The target is a TfoX family protein from Neisseriales, and the chain shown may be one domain of it.

Target sequence: MSRDNGFKEYILNDVLVHLGNIRARAMFSGYGIYWHDAFVALIAEGELYAKANADLKVKYSALGCHPFSYAKSDGKITEMNYMSVDEASLEDPRMIKARFEEALDVALQAPKKPSRKINKKPKLK

Starting binder, a 64-residue minibinder: SFVLSEAKMEEFMKRMKQLYIKFDRELEEMEESGKASPKEIRQARADVNFAREMYEEIKEALNQ

Every structure and every binding outcome described here comes from computation; none of it has been measured in the laboratory.

Round 1 makes the replacement Glu53→Thr in the binder's helix 2, and predicted affinity is higher. Glu53 has no lasting contact with the target, while Thr53 lightly touches the target's Phe39, Lys51 and Tyr82. Nearby, the binder's Met54 gains packing on Leu42 and gives up Tyr82. A small, uncharged side chain probably suits this edge of an aromatic patch better than a charged one with no partner. Thr53 joins the template.

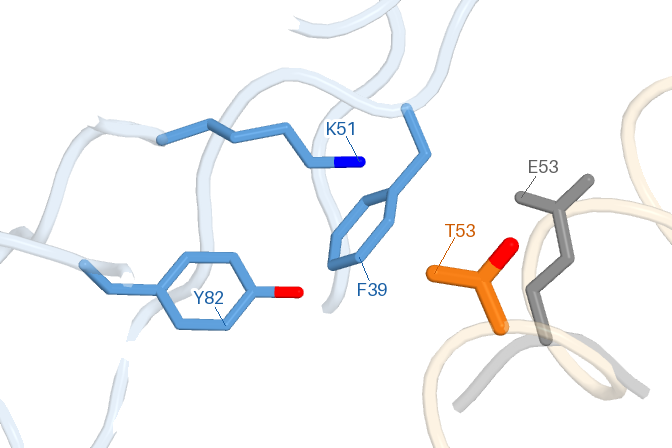
Glu53→Thr in close-up, with the old side chain in gray, the new one in orange and the target's Phe39, Lys51 and Tyr82 in blue. Throughout, dashed lines are the polar contacts of just the one model drawn; only those that persist from model to model count as bonds in the text.

Round 2 returns to the same position with Thr53→Phe, and predicted binding is far weaker. Phe53 still makes only light contacts, now with the target's Lys51, Tyr82 and Lys113, and it no longer reaches Phe39. On helix 1, the binder's Phe12 also loses its packing on Phe28. The likely problem is a large greasy side chain that finds no firm packing and sits beside lysines. The template keeps Thr53.

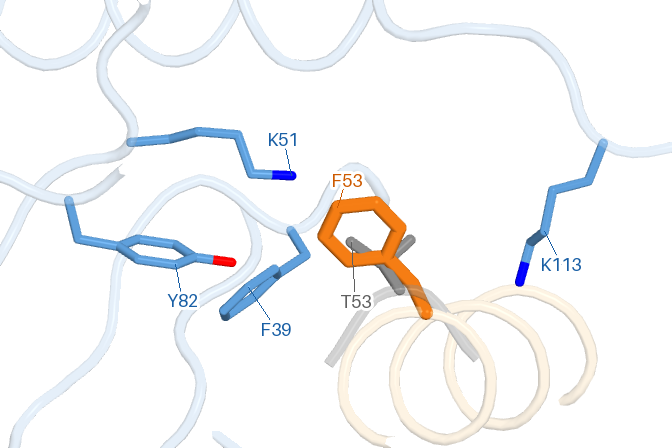
Thr53→Phe in close-up, with the target's Phe39, Lys51, Tyr82 and Lys113.

Round 3 is Phe2→Val in the binder's N-terminal loop; predicted affinity is about the same. Phe2 brushes several target residues, among them Glu47, Tyr49, His66 and Phe68, without settling on any. Val2 packs on Glu45 instead. Elsewhere, the binder's Glu56 gains a salt bridge with Lys113, while Arg42 loses its packing on Asp37. Phe2 probably contributes little through its loose contacts, so trimming it costs little. The template is unchanged.

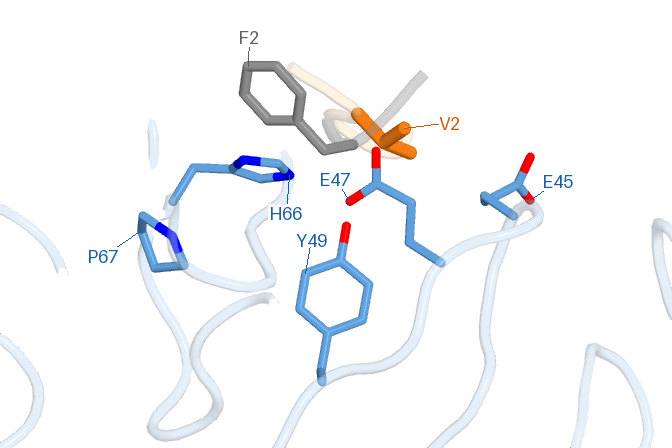
Phe2→Val in close-up, with the target's Glu45, Glu47, Tyr49, His66 and Pro67.

In round 4 the replacement is Glu57→Gln, near the end of helix 2, and predicted binding is weaker. Both side chains pack on the target's Tyr82 and hydrogen-bond to it, so the local contacts do not explain the drop. The negative charge is what disappears at this position, and it may matter in a way the contacts miss. The binder's Leu4, in the N-terminal loop, also loses its packing on Tyr70. Glu57 stays.

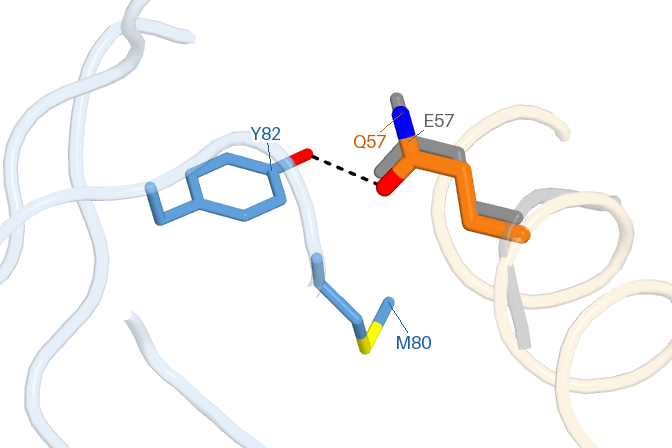
Glu57→Gln in close-up, with the target's Met80 and Tyr82.

Round 5 combines Arg45→Met + Asp47→Val, both on helix 2. Predicted affinity is far lower. Asp47 forms salt bridges with the target's Arg23 and Arg25 and a hydrogen bond to Tyr34; Val47 only packs on Arg25. Position 45 has no lasting target contact before or after. Losing an acid that faces two arginines is the likelier cause, but the two replacements are not separated here. Neither enters the template.

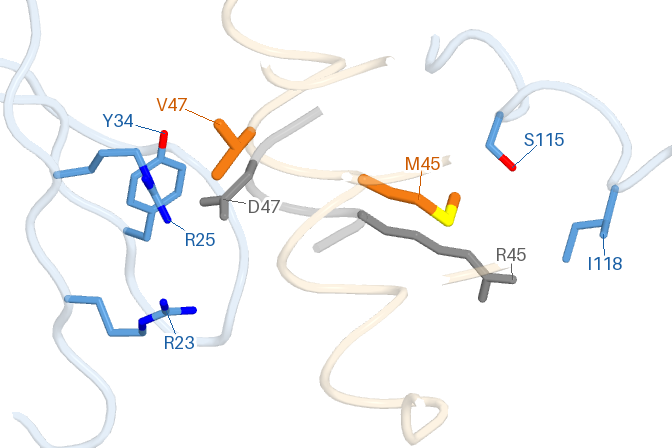
Arg45→Met + Asp47→Val in close-up, with the target's Arg23, Arg25, Tyr34, Ser115 and Ile118.

Round 6 pairs Leu4→Ser in the N-terminal loop with Glu28→Leu on helix 1, and predicted binding is weaker. Leu4 packs on the target's Phe68 and Tyr70, and its backbone hydrogen-bonds with the backbone of Ser69 and Ala71. Ser4 preserves those backbone bonds but loses Phe68. Glu28 only grazes Arg116, and Leu28 has no steady contact. The smaller, polar Ser4 probably fills the aromatic site less well, though the pairing leaves its share of the loss open. The template retains Leu4 and Glu28.

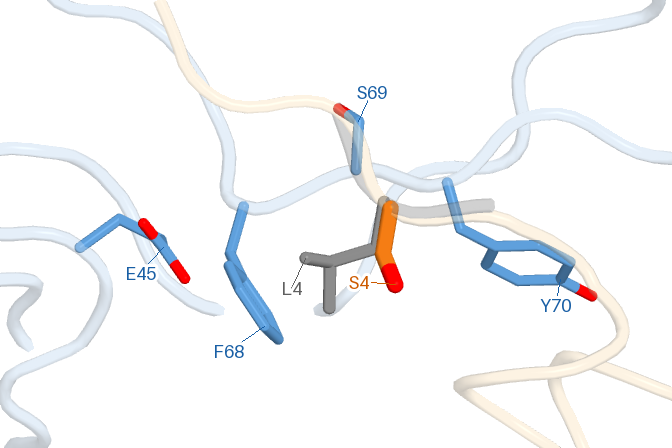
Leu4→Ser in close-up, with the target's Glu45, Phe68, Ser69 and Tyr70.

Round 7 tests Phe2→Asn + Gln43→Asp, and predicted affinity is far lower. Asn2 packs on the target's Glu45. On helix 2, Asp43 still packs on Arg23 and adds a salt bridge with it, but also lies close to the target's Asp37, which carries the same charge. That repulsion may offset the new salt bridge. The binder's Asp47 loses its packing on Tyr34 as well. The round cannot assign the loss to either replacement, and both are dropped.

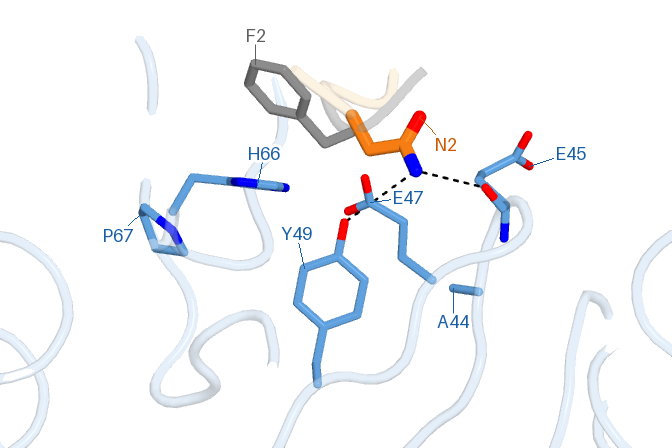
Phe2→Asn in close-up, with the target's Ala44, Glu45, Glu47, Tyr49, His66 and Pro67.

Round 8 is Phe50→Trp, in the middle of helix 2. Predicted binding is far weaker. Phe50 packs on the target's Arg25, Met27, Gly32, Tyr34 and Phe39, and Trp50 holds all of these but Gly32. The binder's Met54 loses Leu42 and Asp47 loses its packing on Tyr34, while the backbone of Leu62 gains hydrogen bonds to Tyr70 and Lys72. The larger ring system is probably too bulky for this site. Phe50 remains in the template.

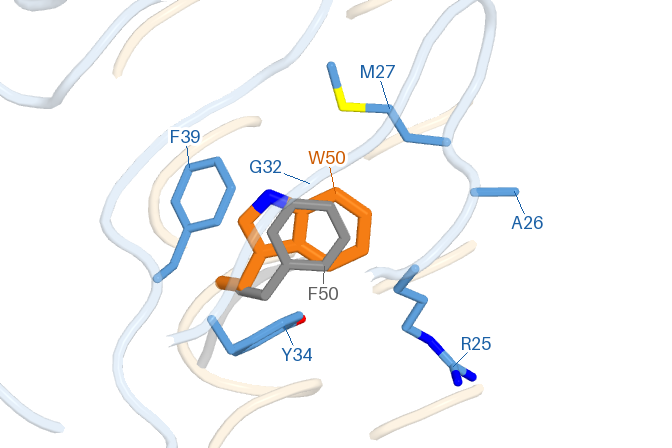
Phe50→Trp in close-up, with the target's Arg25, Ala26, Met27, Gly32, Tyr34 and Phe39.

Round 9 takes the same position the other way, with Phe50→Met, and predicted affinity is higher. Met50 packs on the target's Arg25, Met27, Tyr34 and Phe39, the same four residues that Trp50 touches. The difference may therefore lie in fit, since methionine is slimmer and more flexible. The binder's Met54 now packs on Met27 and Tyr82 too, although Ala46 and Asp47 lose packing on Tyr34. Met50 joins Thr53 in the template.

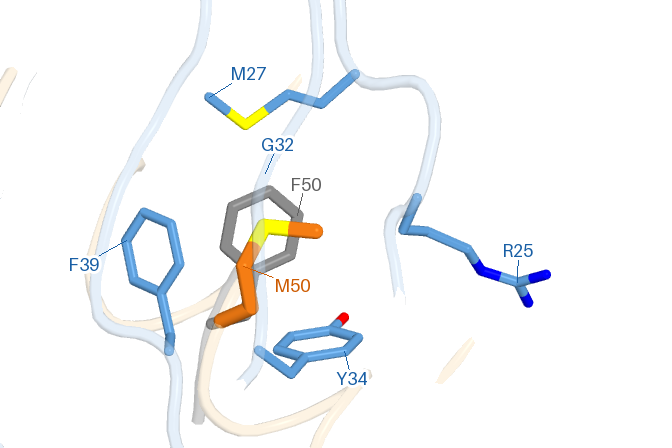
Phe50→Met in close-up, with the target's Arg25, Met27, Gly32, Tyr34 and Phe39.

Round 10 combines Leu19→Asn on helix 1 with Leu62→Pro near the end of helix 2, and predicted binding is far weaker. Asn19 packs on the target's Met27 and its side chain hydrogen-bonds to that residue's backbone. Leu62 packs on Tyr70, whereas Pro62 only grazes Thr78. The whole binder shifts, and Glu6 loses its contacts with Tyr70, Ala71 and Lys72. Proline tends to disturb helices, which makes it the likelier culprit, but the round does not isolate it. Both leucines stay.

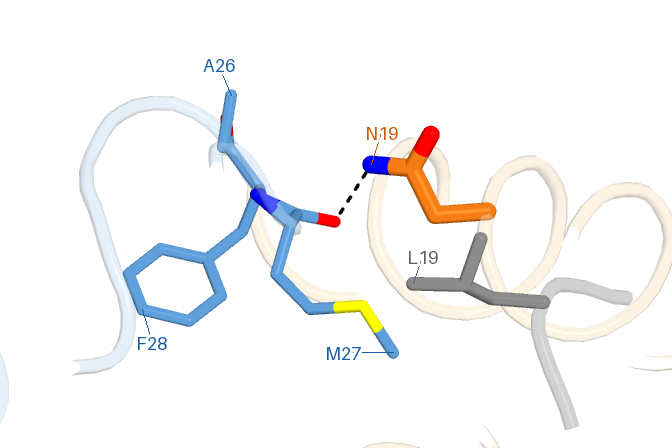
Leu19→Asn in close-up, with the target's Ala26, Met27 and Phe28.

Round 11 is Phe2→His, and predicted affinity is about the same. In the current template Phe2 packs on the target's Glu45; His2 packs on Glu47 and His66 instead, with a hydrogen bond to Glu47. One modest set of contacts seems to stand in for another, much as with Val2. The template holds on to Phe2.

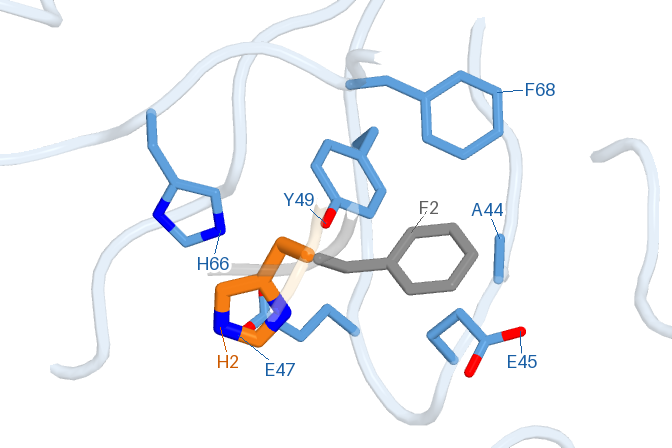
Phe2→His in close-up, with the target's Ala44, Glu45, Glu47, Tyr49, His66 and Phe68.

Round 12 makes the replacement Gln43→Glu, which leaves predicted binding about the same. Either side chain packs on the target's Arg23, and Glu43 forms no salt bridge in the model. The added charge apparently brings no net benefit where Arg23 and Asp37 are both near. Gln43 is retained.

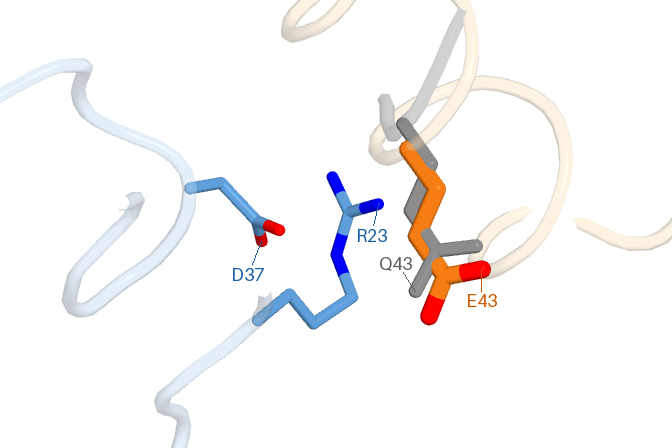
Gln43→Glu in close-up, with the target's Arg23 and Asp37.

Round 13 turns to Arg52→Asn on helix 2; predicted affinity barely changes, if at all. Both residues make only a glancing contact with the target's Lys113. With so little interaction at stake, a neutral result is unsurprising. Arg52 stays in the template.

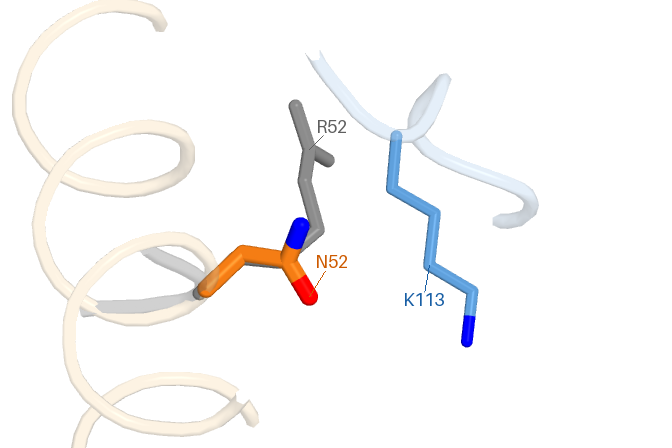
Arg52→Asn in close-up, with the target's Lys113.

Round 14 is Asp47→Leu on its own, and predicted binding is far weaker. Leu47 packs on the target's Arg25 and Tyr34, but the salt bridges to Arg23 and Arg25 and the hydrogen bond to Tyr34 are gone. New packing by the binder's Phe12 on Met27 and Ala46 on Tyr34 does not make up for it. As with Val47, a greasy side chain probably cannot replace the acid's charge. Asp47 stays.

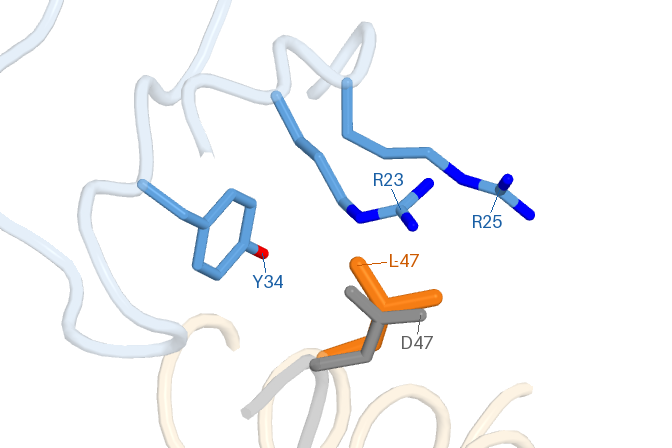
Asp47→Leu in close-up, with the target's Arg23, Arg25 and Tyr34.

Round 15 joins Val3→Ile in the N-terminal loop to Arg15→Ser on helix 1, and predicted affinity is higher. Val3 packs on the target's Tyr70 and Ala71; Ile3 also reaches Ser69 and Ile77. Ser15 still packs on Phe28, as Arg15 does, and the binder's Lys8 now packs there too. The slightly larger Ile3 probably fills its site better, but the gain belongs to the pair. Both replacements enter the template.

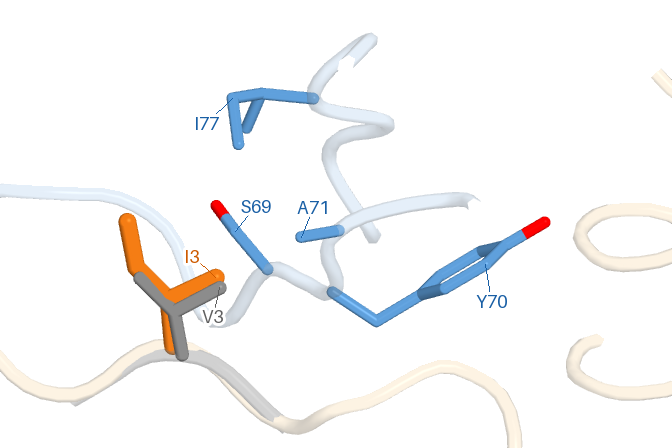
Val3→Ile in close-up, with the target's Ser69, Tyr70, Ala71 and Ile77.

Round 16 is Glu6→Ile at the start of helix 1, and predicted binding is about the same. Glu6 packs on the target's Tyr70 and Lys72, hydrogen-bonds to Ser73, and shares a backbone hydrogen bond with Ala71. Ile6 only packs on Tyr70. The contacts do not explain why so many losses cost so little. Glu6 stays.

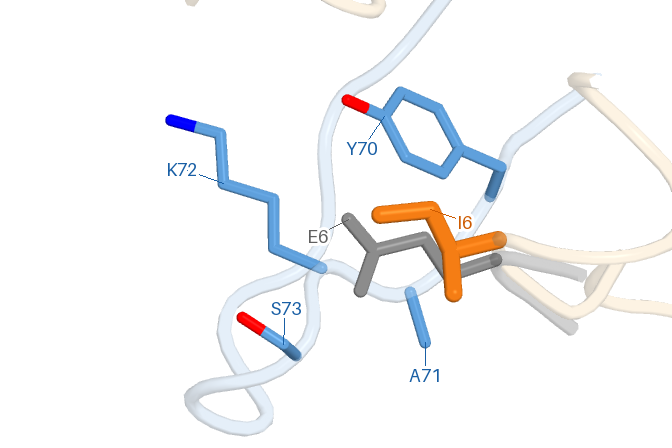
Glu6→Ile in close-up, with the target's Tyr70, Ala71, Lys72 and Ser73.

The best design is therefore the template from round 15, carrying Ile3, Ser15, Met50 and Thr53. Its predicted binding is far stronger than that of the starting binder.

Final binder: SFILSEAKMEEFMKSMKQLYIKFDRELEEMEESGKASPKEIRQARADVNMARTMYEEIKEALNQ

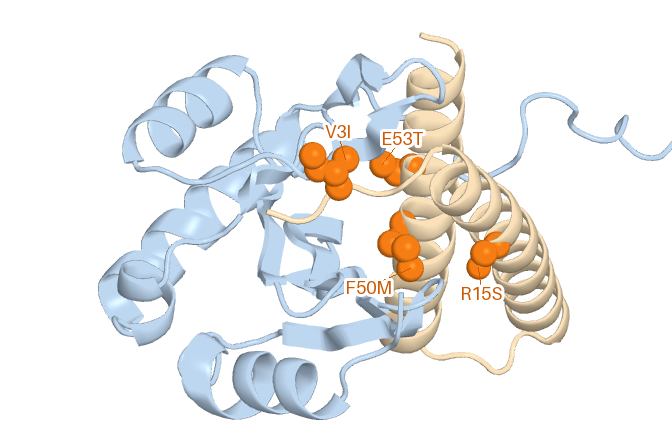
The whole final complex, with the target in pale blue, the binder in pale orange and the side chains that differ from the start as orange spheres.

For this target, the predictions favor a binder that matches a hydrophobic surface flanked by arginines. Position 47 needs an acid: Asp47 answers the target's Arg23 and Arg25, and leucine there is far worse even on its own. Position 50, over Met27, Tyr34 and Phe39, favors a slim, flexible methionine over phenylalanine, and phenylalanine over tryptophan. Position 53 favors small threonine over glutamate, and a bulky phenylalanine is best avoided. Position 57 favors glutamate over glutamine beside Tyr82, for reasons the contacts leave open.

In the N-terminal loop, Leu4 and Ile3 lie against the strand around Tyr70, and hydrophobic side chains look right for both, though the evidence comes from paired replacements. The same doubt covers Ser15, as well as the warnings against proline at 62 and asparagine at 19. Positions 2, 6, 43 and 52 tolerate some change: valine or histidine at 2, isoleucine at 6, glutamate at 43 and asparagine at 52 all leave the prediction about level. That tolerance has limits, since Asn2 and Asp43 together do badly. More contacts alone are a poor guide here; the fit and charge of each side chain appear to matter more.